# Mutating a minibinder against 7-cyano-7-deazaguanine synthase

An aspartate on a helix of the target, bacterial 7-cyano-7-deazaguanine synthase, held two binder arginines in salt bridges. Beside it lay a methionine and a stretch of small and aromatic side chains, against which the 75-residue starting minibinder rested its first and fourth helices. All structures and binding effects described here came from computational prediction, not from experiments.

Target sequence: MRKAVVVYSGGMDSSTLLAYVVSQVYKVYAISFNYGQRHKKELDYAKKFAKQFANVVEHKIIDIGVINELVQGSSLTTPAIAVPDGHYALETMKKTVVPNRNAIMLSLACGYAVSLCADRLFVGVHSGDHFIYPDCRPEFIEAIDKAFRLGNQGFASEDFRIVAPFMYSTKADIAKWYMF

Starting binder sequence: RFTEREIERIARLLRVLLRMAKKRDGAEEIAESLIRLAKDPDTTVDDLIEAMRRVFKGSPQAEALIEFFRFLMKR

The predicted pose of the binder on its target:
């Protein structure tokens, strides 16, 4: 049976993605990333949900909280220059302070996929995310897929691919689903 | 009231729920009805959840996904 890694970070899109991949013929290896305490309860629910599926063979939860030291140290929250409404500006900057987070998670998930000799790395990015996060855009996903295949030649499965099933979801795509 | 982005997420969720429950007959009508319900400005999160529970009753995996969706929407 083919192996698939699913980036399963506890949001609605990633949970929908996991269910999608589980409905197909794979041994599923889920990987979740913990990078903030405000999502801890979501991770607990994510564990319970993943355990409902017999073909979810493993669910790794990786703590990447250490990256907050790097991002916070990058001074995106420079306090001396903040406007009088600096609390809002700082909060917005903190919210966007980790733009490279998808790329970091993909790199870690790729290492997991290579170690498993998995054929697929599934990610839950879609068109709505690309306005906010450049590392969720189709161009980036295609580029990093190529980079990972080149960087892991001889170690990764020959069939290894990053797949984003929801990348181009539109009203037309919804109609196609009705046809199956 | 659900935003356009939330409606798109709901549509993706419904496609997967229909697959999990193996509902081929009437899938189009089910999806259209639930999307119409979600687009109704008077529909609450609880209204949509209850409608989905009724449709997907008997599928433990679909029910688990619906409960996770409820958790995420009501936090």
């Amino acid at each position: 049976m083919r192996k698939a890694v699913v980036v399963y970070s506890g949001g609605m899109d990633s949970s929908t993605l996991l269910a999608y991949v589980v409905s197909q013929v794979y041994k599923v290896y889920a990987i979740s990333f913990n990078y903030g305490q405000r999502h801890k309860k979501e991770l607990d629910y994510a564990k319970k949900f993943a355990k409902q599926f017999a073909n979810v063979v493993e669910h790794k939860i990786i703590d990447i909280g250490v990256i907050n030291e790097l991002v916070q140290g990058s001074s995106l929250t420079t306090p001396a220059i903040a406007v009088p409404d600096g609390h809002y500006a700082l909060e917005t900057m903190k919210k966007t302070v980790v733009p490279n987070r998808n790329a970091i998670m993909l790199s870690l998930a790729c290492g997991y996929a290579v170690s498993l000799c998995a054929d697929r790395l599934f990610v839950g990015v879609h068109s709505g995310d690309h306005f906010i996060y450049p590392d969720c855009r189709p161009e980036f996903i295609e580029a990093i897929d190529k980079a990972f295949r080149l960087g892991n030649q001889g170690f990764a499965s020959e069939d290894f691919r990053i797949v984003a099933p929801f990348m181009y979801s539109t009203k037309a795509d919804i109609a196609k689903w009705y046809m199956f | 009231r659900f935003t356009e982005r939330e409606i798109e997420r709901i549509a993706r969720l419904l496609r997967v729920l229909l697959r999990m429950a193996k509902k081929r007959d009437g899938a189009e009508e089910i999806a259209e009805s639930l999307i119409r319900l979600a687009k109704d400005p008077d529909t609450t999160v609880d209204d949509l959840i209850e409608a989905m529970r009724r449709v997907f009753k008997g599928s433990p995996q679909a029910e688990a996904l619906i409960e996770f969706f409820r958790f995420l929407m009501k936090r």

At each step, a script mutated the best design so far, called the incumbent.

## Step 1: F to Y at position 71

On binder helix 4, F71 lay against target K41, E42 and Y45. Checked in silico, the mutation to tyrosine looked like a wash, and the incumbent stayed. The variant could not be placed reliably, so the role of the added hydroxyl was unclear.

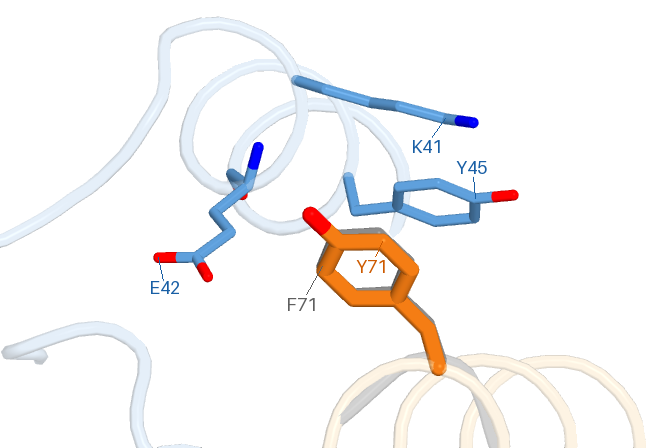
F to Y at position 71, with the old side chain in gray, the new one in orange and target K41, E42 and Y45 in blue. Dashes in these pictures mark polar contacts in a single prediction; the text goes by what most predictions agree on, which may be fewer bonds.

## Step 2: R to Y at position 15

R15, on binder helix 1, leaned on target W177. For the tyrosine variant, predicted binding improved, and it became the incumbent.

Y15 met target I174, A175 and Y178. Binder R12 also reached I174, and binder L18 and R19 reached Y178, although binder M20 lost target A19. An aromatic ring probably suited this largely hydrophobic patch better than a charged side chain.

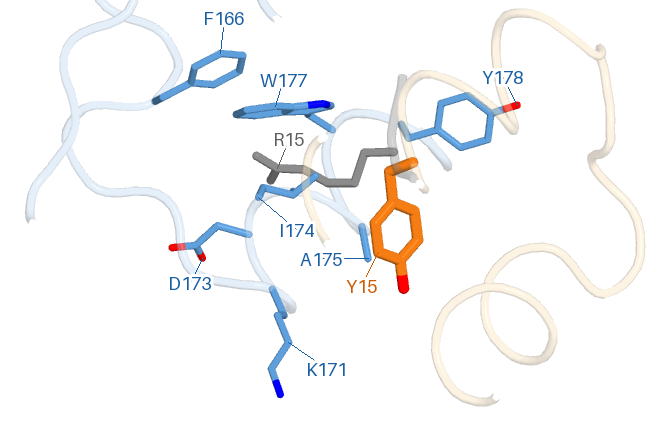
R to Y at position 15, with target I174, A175, W177 and Y178.

## Step 3: F to Y at position 71, alongside Y15

The same helix 4 mutation was tried on the new incumbent, where F71 still touched target K41, E42 and Y45. It appeared inconsequential for modelled binding and was dropped. Y71 kept those partners, suggesting that the ring did the work and the hydroxyl added little.

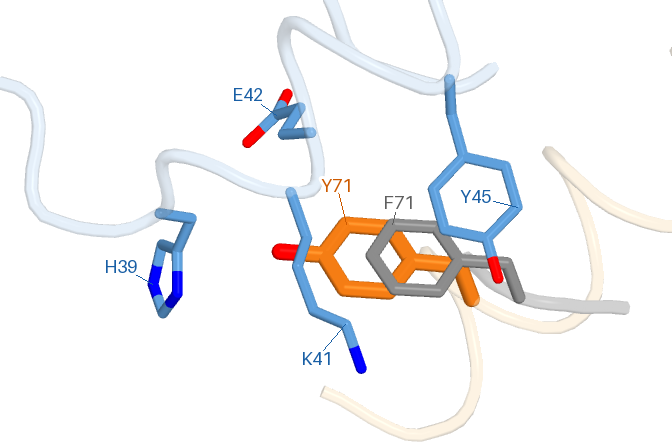
F to Y at position 71, with target H39, K41, E42 and Y45.

## Step 4: R to K at position 5 and L to K at position 18

On binder helix 1, R5 touched target H126 and G128 and formed a salt bridge with D129. Binder L18 rested on target Y178 and made a backbone hydrogen bond to it. After both became lysine, the computed affinity was lower, and the pair was discarded.

K5 only grazed target G128, K18 only grazed target W177, and binder Y15 shifted from target I174 and A175 to W177. Losing either the salt bridge or the hydrophobic packing could have been responsible.

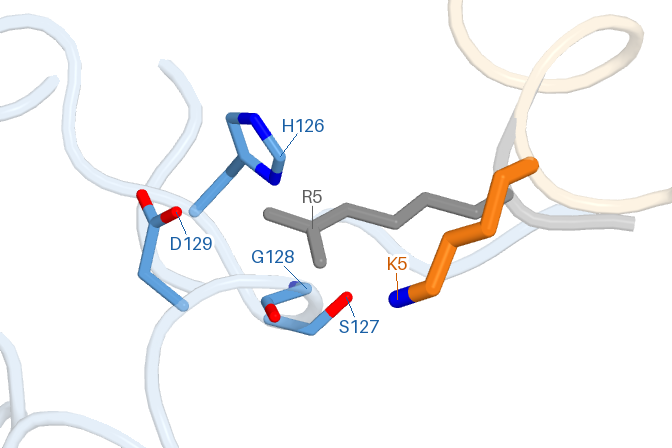
R to K at position 5, with target H126, S127, G128 and D129.

## Step 5: E to Q at position 8

E8, on binder helix 1, just brushed target H126. With glutamine there, the binder was expected to track the incumbent closely, so E8 stayed. Q8 found no lasting partner, and the charge at this peripheral position seemed to matter little.

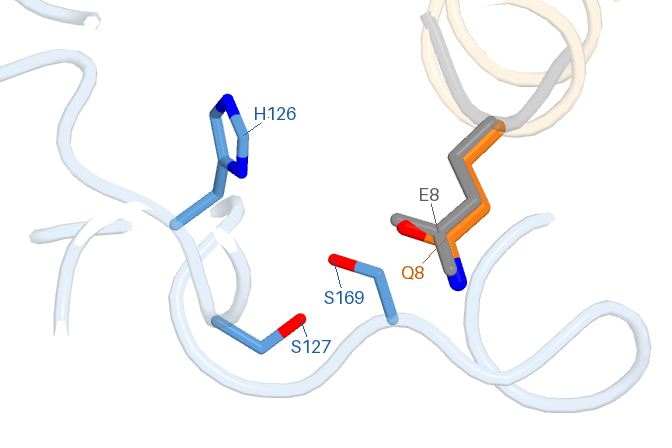
E to Q at position 8, with target H126, S127 and S169.

## Step 6: A to G at position 11

A11, on binder helix 1, touched target K171. Glycine here weakened predicted binding and was rejected.

G11 made only glancing contact with target W177, while binder R12 lost target I174 and binder Y15 lost both I174 and A175. Glycine lacks alanine's methyl group and tends to loosen helices, either of which might have unsettled these neighbors.

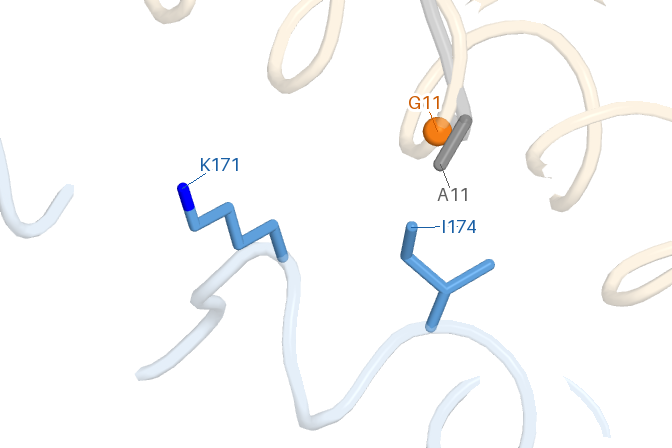
A to G at position 11, with target K171 and I174.

## Step 7: F to L at position 68

F68, on binder helix 4, sat among target G10, S15, Y45, A46 and F49. In silico, leucine looked like an upgrade, and it was carried forward.

L68 touched only Y45 and F49, so added contact did not explain the gain. Perhaps the phenyl ring had been too bulky for the space beside target G10 and S15.

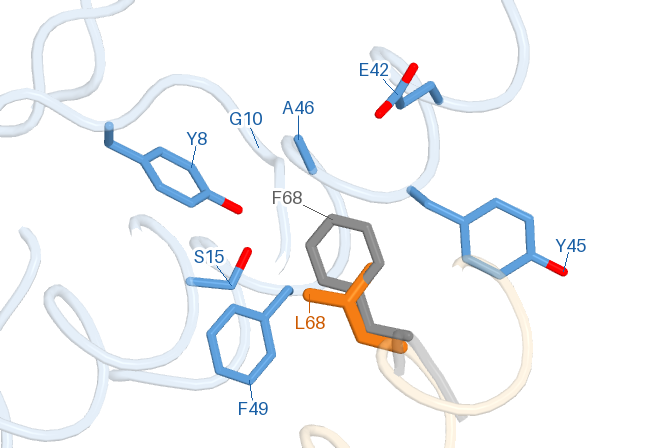
F to L at position 68, with target G10, S15, Y45, A46 and F49.

## Step 8: T to S at position 3

T3 lay in a binder loop without a consistent target partner. For the serine variant, binding was predicted to persist unchanged, and T3 remained. S3 was equally detached, which probably made the lost methyl group unimportant.

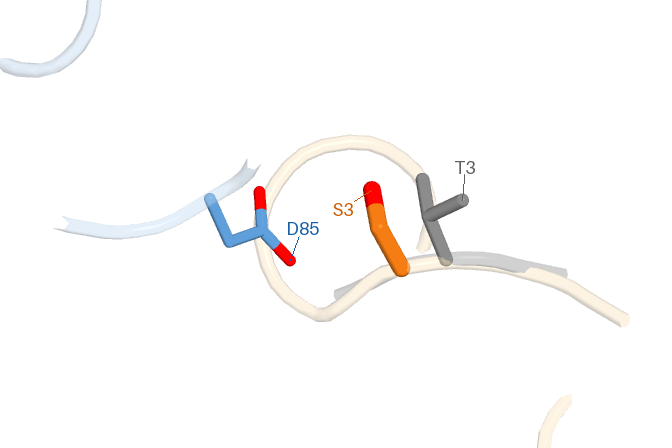
T to S at position 3, with target D85.

## Step 9: A to D at position 64

A64, on binder helix 4, nestled against target F49 and Q52. Aspartate appeared severely detrimental to modelled binding and was discarded.

D64 kept Q52 but lost F49. A carboxylate is costly to strip of water, and the aromatic surface probably offered it little in return.

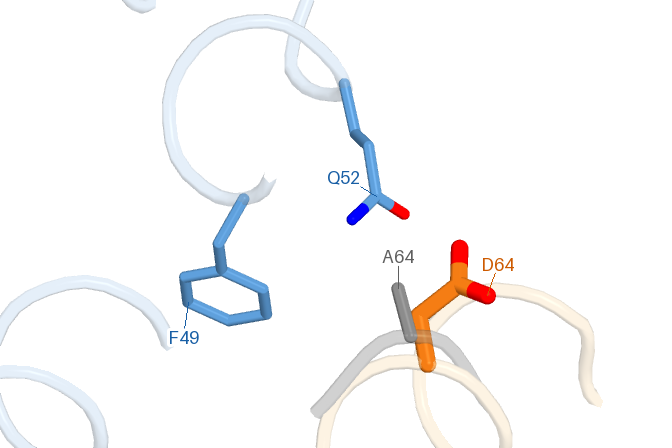
A to D at position 64, with target F49 and Q52.

## Step 10: M to L at position 20

M20, on binder helix 1, contacted target F53. After the mutation to leucine, the predicted affinity was higher, making this the incumbent.

L20 kept F53, and a salt bridge appeared between binder E32 and target K171. The less flexible leucine may have covered the same surface at a smaller entropic cost, though its own contacts did not reveal the cause.

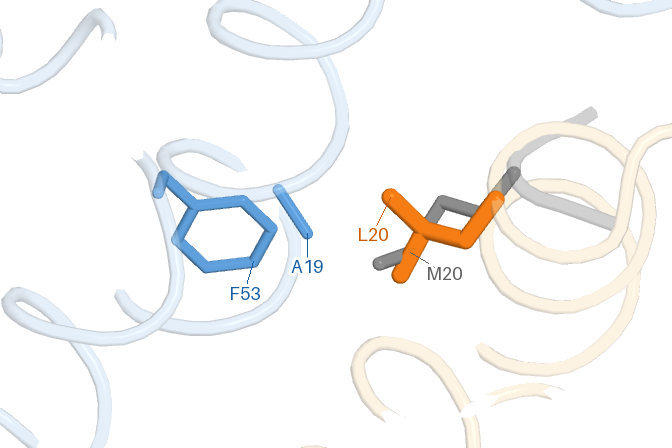
M to L at position 20, with target A19 and F53.

## Step 11: V to I at position 16

V16, on binder helix 1, was surrounded by target T16, A19, Y20 and W177. With isoleucine included, the binder was expected to fall far short of the incumbent, so V16 stayed.

I16 retained T16, A19 and Y20 but lost W177. So large a penalty for one extra carbon suggested a tight space that valine already filled.

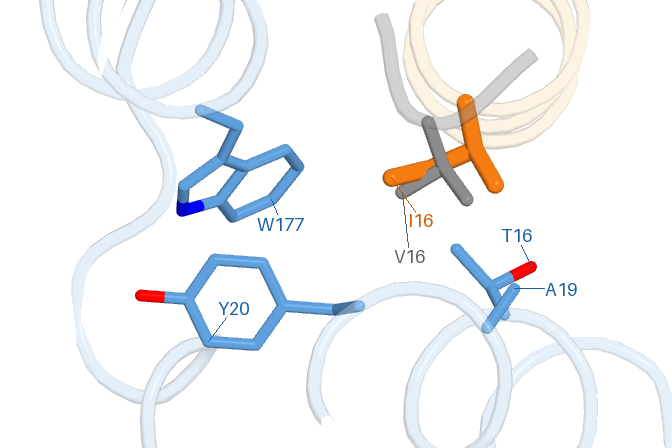
V to I at position 16, with target T16, A19, Y20 and W177.

## Step 12: L to A at position 65

L65, on binder helix 4, pressed against target S15 and F49. Alanine here greatly weakened computed binding and was rejected.

A65 reached only F49, and binder R12 lost its salt bridge to target D13. Shortening the side chain probably left a cavity in the interface.

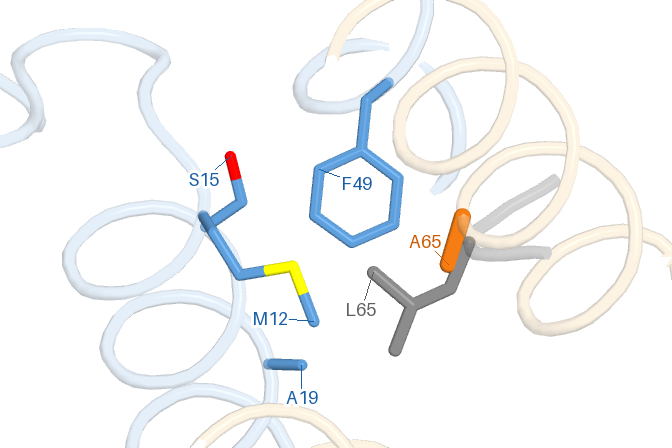
L to A at position 65, with target M12, S15, A19 and F49.

## Step 13: A to V at position 64 and L to I at position 65

These helix 4 neighbors shared target F49, with A64 also touching target Q52 and L65 touching target S15. Checked computationally, the pair looked like a major downgrade, and neither was kept.

V64 met target K48 and F49, I65 retained leucine's partners, and binder L68 moved from target F49 to Y45. Both new residues branch near the backbone, which may have strained the helix or its packing, but their effects could not be separated.

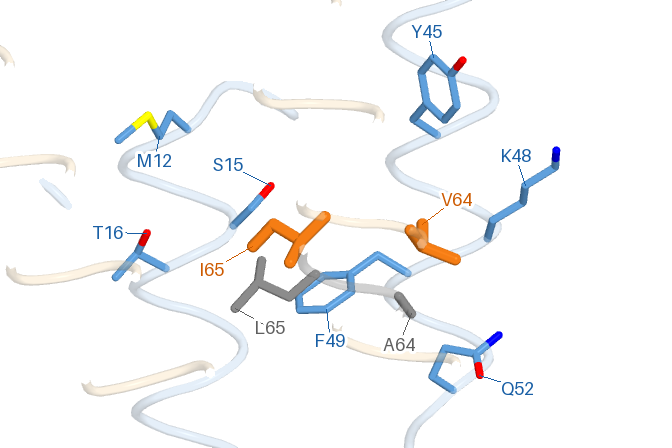
A to V at position 64 and L to I at position 65, with target S15, K48, F49 and Q52.

## Step 14: R to M at position 9

R9, on binder helix 1, formed a salt bridge with target D13. For the methionine variant, modelled binding stayed about level, and R9 was retained. Binder M9 and L65 both picked up target M12, so hydrophobic contact may have offset the lost charge pair.

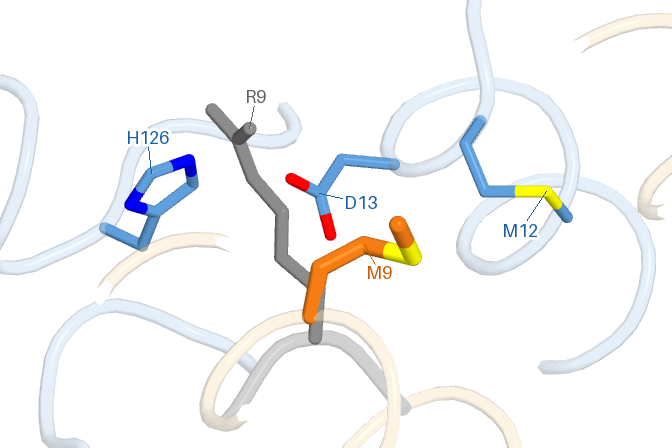
R to M at position 9, with target M12, D13 and H126.

## Step 15: L to F at position 72

L72, on binder helix 4, covered target G11 and M12. Phenylalanine appeared to make little difference to predicted binding and was not adopted. F72 kept both partners and added target E42, while binder R12 lost its salt bridge to target D13, possibly cancelling any benefit.

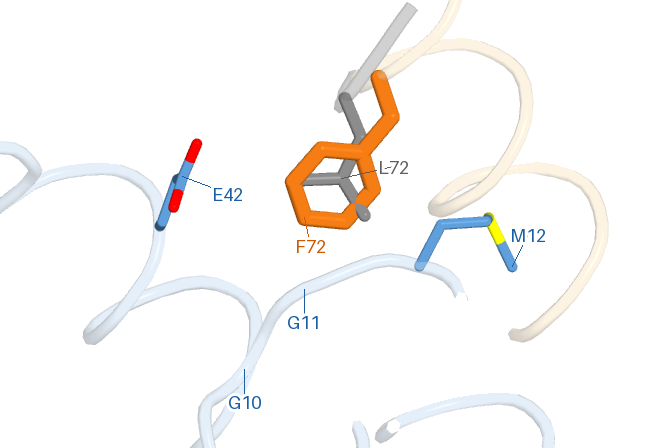
L to F at position 72, with target G10, G11, M12 and E42.

## Step 16: L to H at position 68 and F to W at position 71

On binder helix 4, L68 touched target F49, and F71 lay along target K41, E42 and Y45. After the two mutations, the computed affinity was higher, and both entered the incumbent.

H68 kept F49 and formed hydrogen bonds to target S15 and the backbone of G10. W71 rested on E42 and Y45. Histidine's compact ring plausibly satisfied polar groups that neither phenylalanine nor leucine could, but no variant isolated its contribution from tryptophan's.

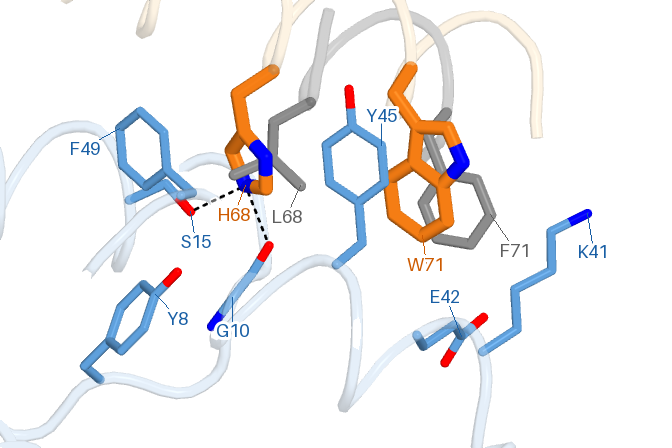
L to H at position 68 and F to W at position 71, with target G10, S15, E42, Y45 and F49.

## Step 17: E to D at position 8 and R to Q at position 9

On binder helix 1, E8 skimmed target S169 and I174, while R9 touched target M12 and formed a salt bridge with D13. With both mutations included, the binder was predicted to match the incumbent closely, and the pair was dropped.

D8 remained marginal, and Q9 kept only M12. Binder R5 formed a salt bridge with target D13, perhaps standing in for R9.

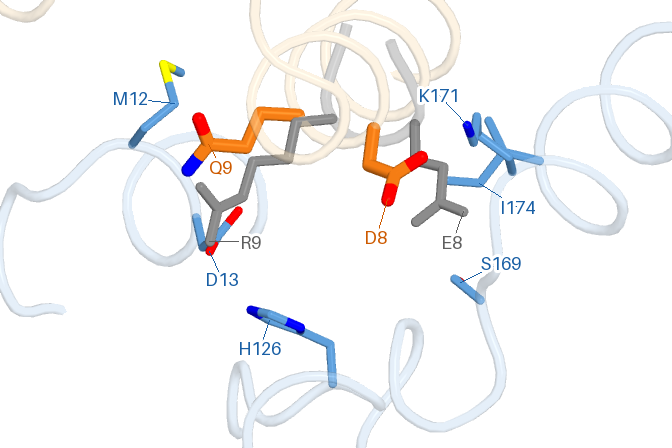
R to Q at position 9 and E to D at position 8, with target M12, D13, S169, K171 and I174.

## The final design

The best design was the one from step 16, predicted to bind far better than the start and with a confidently modelled interface. It carried R to Y at position 15, M to L at position 20, F to H at position 68 (by way of leucine) and F to W at position 71.

Final binder sequence: RFTEREIERIARLLYVLLRLAKKRDGAEEIAESLIRLAKDPDTTVDDLIEAMRRVFKGSPQAEALIEHFRWLMKR

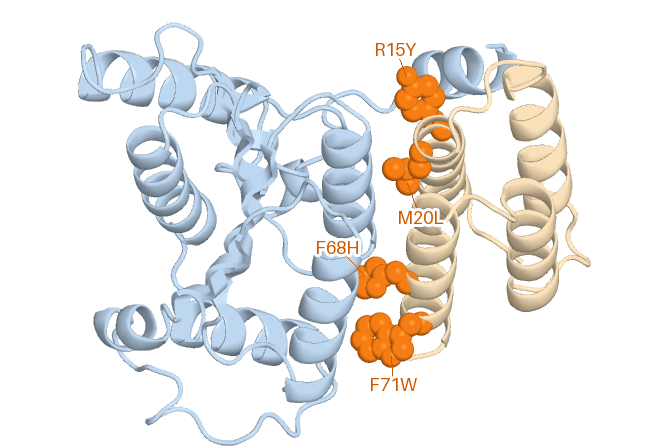
The final complex, with the target in pale blue, the binder in pale orange and side chains that differ from the start as orange spheres.

## What this target wants from a binder

On binder helix 4, the predictions favored close packing around target F49: a small alanine at 64, leucine at 65 and something smaller than phenylalanine at 68. The best combination paired histidine at 68, hydrogen bonded to target G10 and S15, with tryptophan at 71 against target E42 and Y45. Position 72 accepted leucine or phenylalanine over target M12.

On binder helix 1, they favored alanine at 11, valine at 16, leucine at 20 and tyrosine at 15, although that tyrosine's early contacts were not evident in the final model. Binder R9 and R12 paired with target D13, and binder R75 with target E42. R9 was replaceable, while the other two were never mutated.

The largest predicted losses came from a negative charge at 64, extra bulk at 16, truncation at 65, and branching near the backbone at 64 and 65 together. Glycine at 11 and the paired lysines at 5 and 18 were also disfavored.